Fitting a nanobody to ribonuclease P protein component 1

The surface this nanobody covered on ribonuclease P protein component 1, from TACK group archaea, was made of beta strands and adjoining loops, with hydrophobic side chains lying among charged and polar ones. All structures and outcomes here were computed, so they are plausible predictions that no experiment has checked.

The target sequence: MITQNNIFYHELICLQTKVVDSRIKNLVGLSGKVVMETKNMLYIDDGTKVRAVPKKVSVFEFILPSGSSIKLSGVSIVGRPESRLSKMR

The starting nanobody: DVQLVESGGGVVQPGGSLRLSCVASGYTVSGAVTGWYRQAPGKEREKVAHITIGGNTDYADSAKGRFTISRDESKNTVYLQMNSLRPEDTAAYYCRAAVIALLTAYWGQGTLVTVSS

Structure prediction before any mutation:
Amino acid sequence: MITQNNIFYHELICLQTKVVDSRIKNLVGLSGKVVMETKNMLYIDDGTKVRAVPKKVSVFEFILPSGSSIKLSGVSIVGRPESRLSKMR
Amino acid sequence: DVQLVESGGGVVQPGGSLRLSCVASGYTVSGAVTGWYRQAPGKEREKVAHITIGGNTDYADSAKGRFTISRDESKNTVYLQMNSLRPEDTAAYYCRAAVIALLTAYWGQGTLVTVSS
């Protein structure tokens, strides 16, 4: 179960998300579910299209399974989940 | 040309089973997140199940324990095995694929499932 305490190390796939800010301004307001992530990108399915969103230049809001939300700078989630876990050292 | 073709729907008695198939062309099923959705008359379309690119599955509460989504890459097909069917499972069932390489989601045309005594 993904929570506020483990989101940095958890797979983001299937989470509902919204791009709340980005250097790429036409991505601001994009909302949907994460369908794929790479080191530097989140792929968000908005219901009709899949959009590739750069993590480093964007700020995301995620809806947790609990119903609460968390706002994260995309810089903090650069890397795949397993890489983010290894950075705890 | 992307195409999703559902089949396997029909009329079945309560407690029965059906297996729905979603045959994909124009992309590889392992490169998409595929889900099954249903819409009963007068109701909004709802997700029933999905399978991620990595093969992880998720189910709506109404489907847990009765339905199984699976993927056969050799046939480029996604299945929904529906067991212990109930009258409230009566709906049109649709498959939907969010295809990563094409940056687009696609729908099939649907297959009808009727559960009645």
């Amino acid at each position: 179960m993904i929570t506020q305490n483990n989101i940095f190390y958890h797979e983001l796939i299937c989470l509902q998300t919204k791009v709340v800010d980005s250097r790429i301004k036409n991505l601001v307001g994009l909302s949907g579910k994460v369908v794929m992530e790479t080191k530097n990108m989140l792929y968000i399915d908005d219901g009709t299209k899949v959009r590739a969103v750069p993590k480093k230049v964007s700020v995301f809001e995620f809806i947790l399974p609990s119903g609460s939300s968390i706002k994260l700078s995309g810089v903090s989630i650069v890397g795949r989940p397993e890489s983010r876990l290894s950075k705890m050292r | 040309d992307v195409q999703l073709v559902e089949s396997g729907g029909g009329v079945v008695q309560p407690g029965g089973s059906l297996r729905l198939s979603c045959v994909a062309s124009g992309y590889t099923v392992s490169g998409a997140v595929t889900g099954w959705y249903r819409q009963a008359p007068g109701k909004e379309r709802e997700k029933v199940a999905h399978i991620t690119i990595g093969g992880n599955t998720d189910y709506a509460d109404s489907a847990k324990g009765r339905f199984t989504i699976s993927r056969d890459e050799s046939k480029n097909t996604v299945y929904l095995q529906m067991n212990s069917l109930r009258p409230e499972d009566t709906a049109a069932y649709y498959c939907r694929a969010a295809v990563i390489a094409l940056l687009t989601a696609y729908w099939g045309q649907g297959t009808l499932v009727t559960v009645s005594s």

Residues are numbered sequentially along each chain, without an antibody numbering scheme. At the start, the binder's third variable loop, CDR3, supplied most of the interface. Its Arg96 formed a salt bridge with target Asp45 and a hydrogen bond to the backbone of target Gly47. Binder Ile100 lay against target Val35, Met36 and Tyr43, and binder Leu103 against target Tyr43 and Val50. Main-chain hydrogen bonds joined binder Leu103 and Ala105 to target Val50 and Thr48, respectively.

Elsewhere, binder Val33 in CDR1 rested on target Val35, binder His50 in CDR2 met target Cys14, and the framework's Lys47 sat near the target's similarly charged Lys33. Each round made swaps in the parent, meaning the best design so far, and was judged against it.

Round 1 combined T52D and A105M, and predicted affinity fell. Binder Thr52 had grazed target Ile13 and Cys14, while Ala105 had bonded to target Thr48 through its backbone. The variant could not be placed reliably on the target, so its contacts were unknown. Either the new charge or the longer side chain could have been responsible.

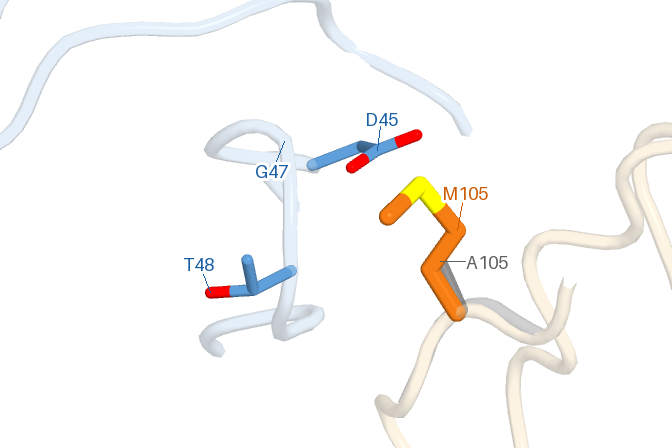
A105M overlaid on the parent's pose, with the old side chain gray, the new one orange, and target Asp45, Gly47 and Thr48 blue. Only one of the repeated predictions is pictured each time, with dashes for its possible hydrogen bonds; the text counts only contacts that most of the models share.

Round 2, with I53L and T104K, was expected to give a weaker binder. Both original residues had made only light contact, Ile53 with target Val35 and Met36, and Thr104 with target Thr48, Lys49 and Val50. No dependable pose emerged, though repulsion between the new lysine and target Lys49 was one possible cause.

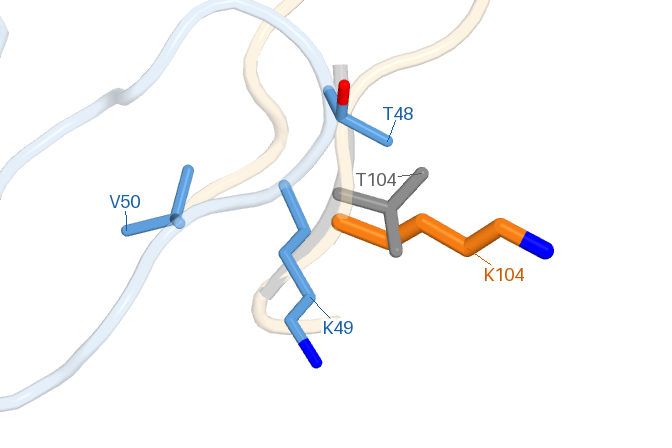
T104K beside target Thr48, Lys49 and Val50.

Round 3 paired A98V with T104K, and predicted affinity was lower. Binder Ala98 had just reached target Val35, Asp45 and Val50, and the new arrangement was uncertain. Suspicion of the lysine grew, but it was never tested alone.

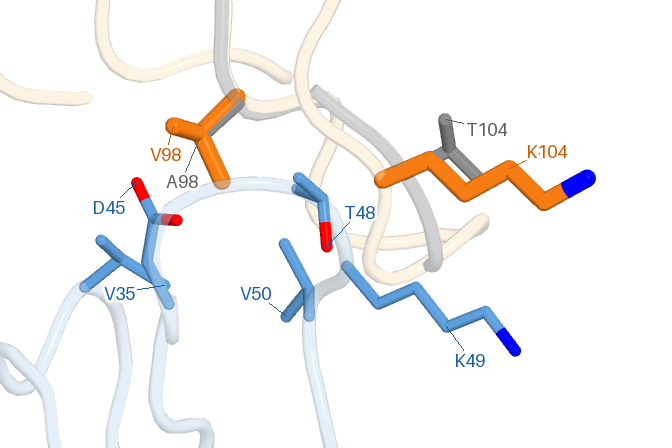
A98V and T104K on the parent's pose, with target Val35, Asp45, Thr48, Lys49 and Val50.

In round 4, A105Y was predicted to be deleterious. Alanine had sat with its backbone bonded to target Thr48, whereas the tyrosine variant had no convincing placement. An aromatic ring may have been too bulky so close to that target loop.

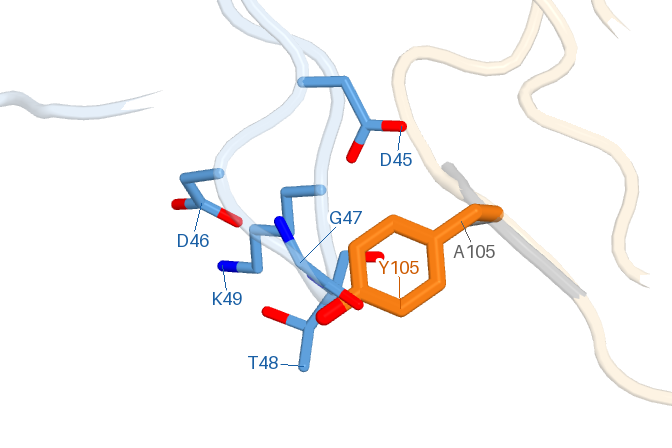
A105Y on the parent's pose, with target Asp45 through Lys49.

Round 5 brought N56W and R96K, and predicted affinity dropped. Binder Asn56 had only brushed target Glu11, but Arg96 had held target Asp45 and Gly47. Lysine keeps arginine's charge with less reach and fewer hydrogen-bond donors. Without a trustworthy pose, and with tryptophan added too, the cause stayed open.

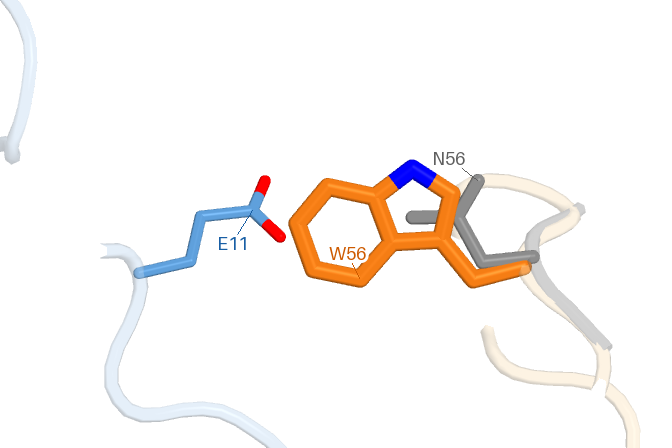
N56W on the parent's pose, near target Glu11.

V33N, in round 6, was expected to make a weaker binder. The valine had made hydrophobic contact with target Val35, and the asparagine's contacts could not be established. A polar amide was probably a poor partner for a side chain that offers no hydrogen bonds.

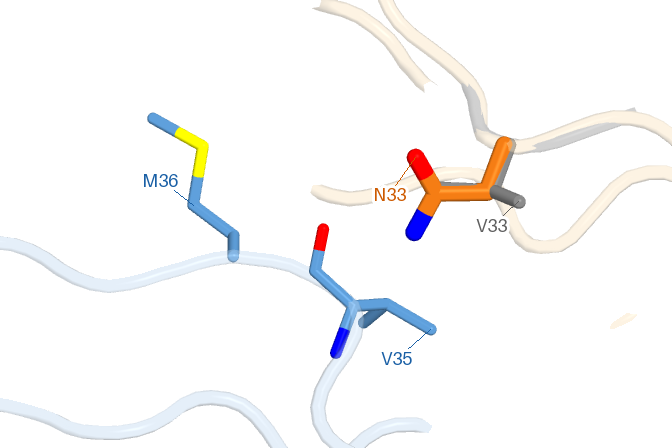
V33N on the parent's pose, with target Val35 and Met36.

Round 7 tried T34S with A105I, a pair predicted to be neutral, so the parent stayed. Binder position 34 had no consistent target contact before or after. Ile105 settled against target Thr48 and Lys49, but its backbone bond to Thr48 disappeared, as did the bond from binder Arg96 to target Gly47. The gains and losses may have cancelled.

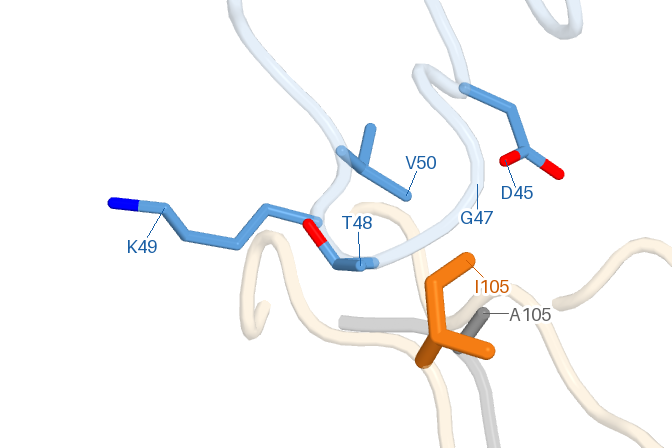
A105I among target Asp45 and Gly47 through Val50.

In round 8, I53W lowered predicted affinity. Isoleucine had skimmed target Val35 and Met36, and the tryptophan variant found no clear pose. Although those neighbours are hydrophobic, the large ring may not have fitted beside them.

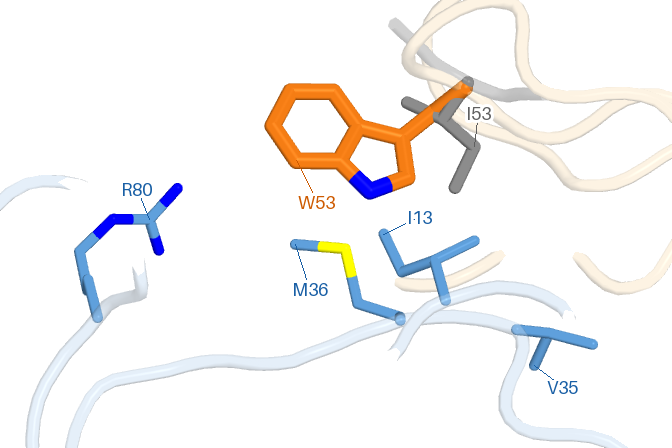
I53W with target Ile13, Val35, Met36 and Arg80.

Round 9 tested A105V, and predicted affinity rose. Valine nestled against target Thr48 and Lys49 while keeping the backbone bond to Thr48, and binder Ile53 gained closer contact with target Met36. One carbon smaller than isoleucine, valine apparently added packing without disturbing the nearby hydrogen bonds. This variant became the parent.

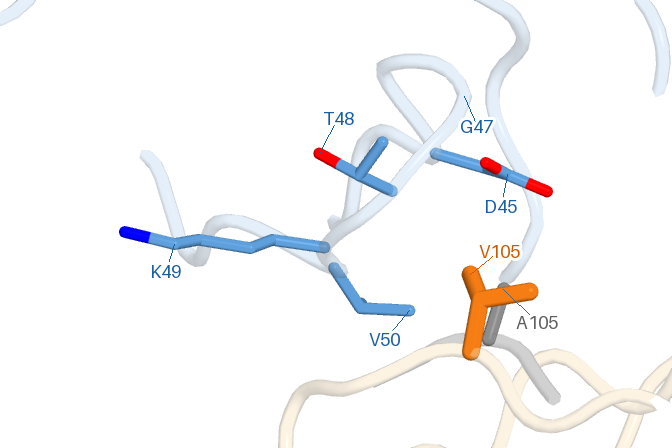
A105V among target Asp45 and Gly47 through Val50.

Round 10 combined A98S and V105R, and predicted affinity fell sharply. Binder Ala98 had lightly touched target Asp45 and Val50, and Val105 had lain against target Thr48 and Lys49. The new contacts were unresolved. A long, positive arginine near that lysine was a plausible problem, though the serine could have contributed.

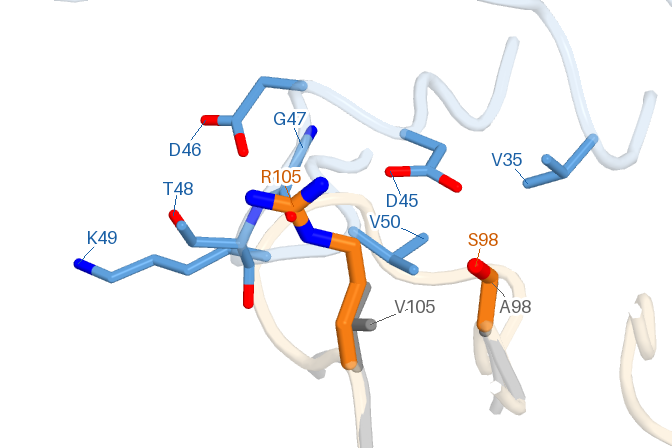
V105R and A98S on the parent's pose, with target Val35 and Asp45 through Val50.

With V105G, round 11 was expected to yield a much weaker binder. Glycine has no side chain to replace valine's contact with target Thr48 and Lys49, and it loosens the backbone. Both effects could have mattered, but there was no reliable pose to examine.

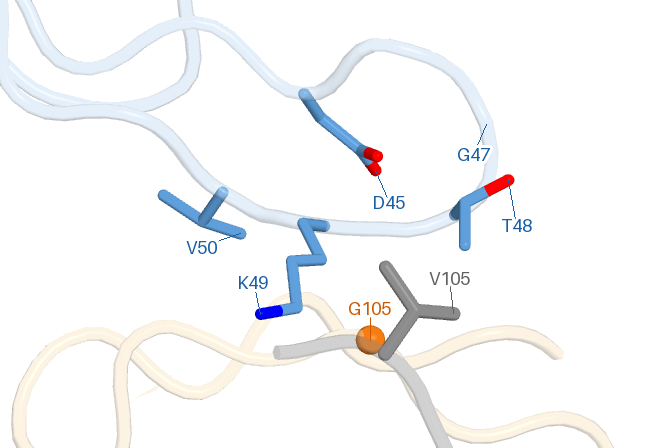
V105G among target Asp45 and Gly47 through Val50.

In round 12, T104N was predicted to be beneficial. Asparagine, like threonine before it, only grazed target Thr48, Lys49 and Val50, and binder Val105 actually lost its backbone bond to Thr48. The contacts did not explain the gain. The swap joined A105V in the parent.

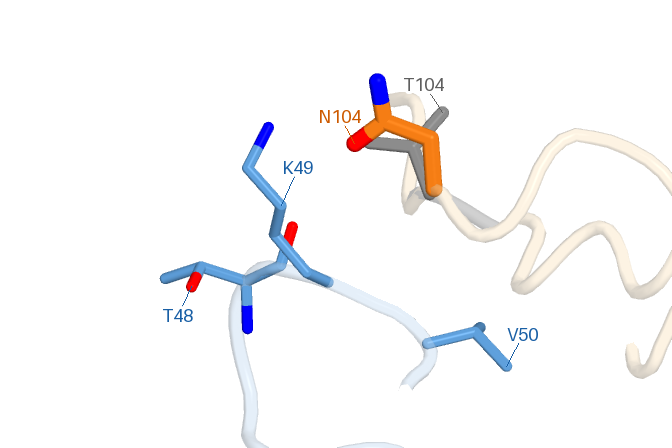
T104N beside target Thr48, Lys49 and Val50.

Round 13 introduced H50Y and R96Q, and predicted affinity was far lower. Binder His50 had by then been only marginally in contact with target Cys14, while Arg96 had still engaged target Asp45 and Gly47. The variant's placement was uncertain. Neutral glutamine cannot form a salt bridge, a likely cost, but the larger tyrosine could have shared the blame.

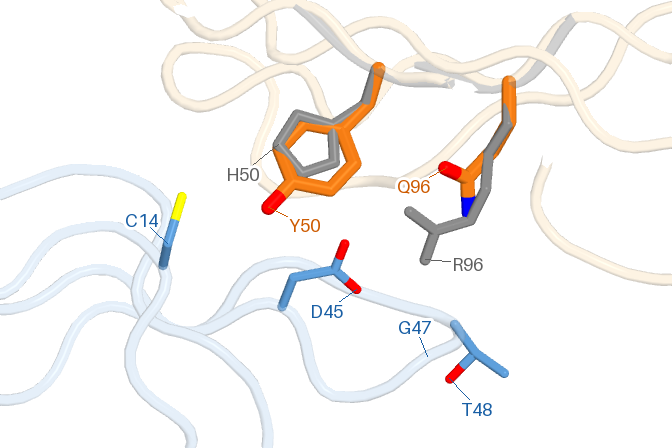
R96Q and H50Y on the parent's pose, with target Cys14, Asp45, Gly47 and Thr48.

Round 14 paired V33F with I100V, and predicted affinity was higher. Where binder Val33 had met only target Val35, phenylalanine also reached target Cys14 and Lys33. The shorter Val100 kept target Met36 and Tyr43 but let go of Val35, and binder Ala98 now pressed against target Asp45. The ring may have covered the nonpolar strand surface more fully, although neither swap was tested alone. Both were carried forward.

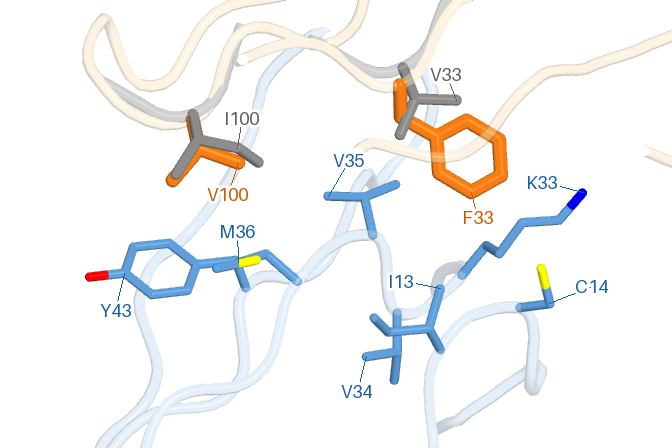
I100V and V33F with target Cys14, Lys33, Val35, Met36 and Tyr43.

Round 15 made R96K alone, and predicted affinity fell. Lysine preserved the salt bridge with target Asp45 but lost the hydrogen bond to the backbone of target Gly47. New contact between binder Ala98 and target Val35 did not compensate. Charge alone seemed insufficient, probably because arginine's broad guanidinium group could serve both partners at once.

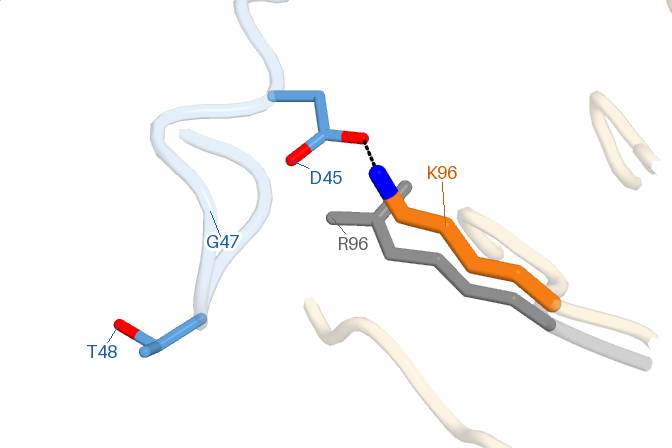
R96K with target Asp45, Gly47 and Thr48.

In round 16, R96G with V105P was predicted to be strongly deleterious. Glycine removed the side chain that had held target Asp45 and Gly47, while proline constrained the backbone where valine had rested on target Thr48 and Lys49. No credible pose was found, and the two effects could not be separated.

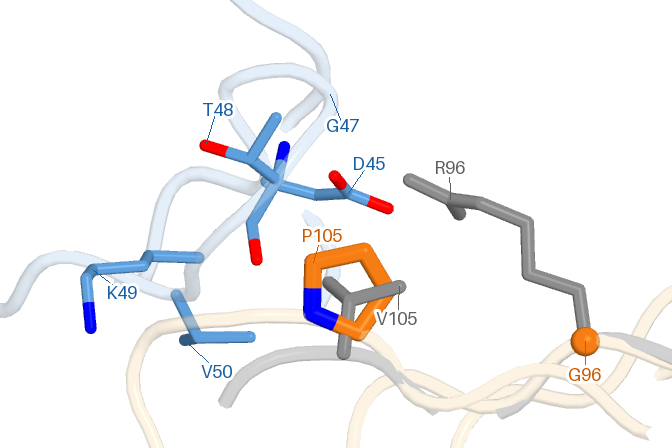
V105P and R96G on the parent's pose, with target Asp45 and Gly47 through Val50.

The best design came from round 14 and carried V33F, I100V, T104N and A105V. Its interface was modelled with confidence, and it was expected to be a much stronger binder than the starting nanobody.

Its sequence: DVQLVESGGGVVQPGGSLRLSCVASGYTVSGAFTGWYRQAPGKEREKVAHITIGGNTDYADSAKGRFTISRDESKNTVYLQMNSLRPEDTAAYYCRAAVVALLNVYWGQGTLVTVSS

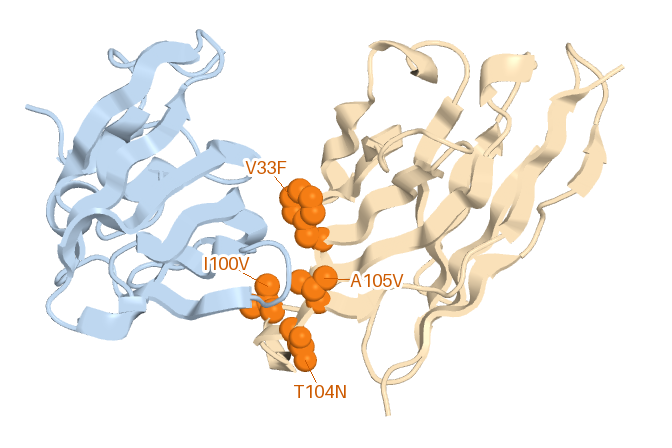
The final complex, with the target pale blue, the binder pale orange and the side chains changed from the start as orange spheres.

For this target, the predictions favored a polar anchor beside a spread of hydrophobic contacts. The anchor was binder Arg96, reaching both target Asp45 and the Gly47 backbone, with a small Ala98 alongside. On the strands, binder Phe33 covered target Cys14, Lys33 and Val35, and was favored together with Val100 on target Met36 and Tyr43. Binder Ile53 also met Met36. Binder Leu103, never varied, lay against target Tyr43 and Val50 and bonded to the latter's backbone. Beside target Thr48 and Lys49, the preferred binder residues were a compact, branched valine at 105 and, for unclear reasons, asparagine at 104.

The clearest things to avoid, each predicted to weaken binding on its own, were asparagine at binder position 33, tryptophan at 53, lysine at 96, and tyrosine or glycine at 105. Uncharged residues at 96, and positive ones at 104 or 105 near target Lys49, also looked unfavorable, though that evidence came only from paired swaps.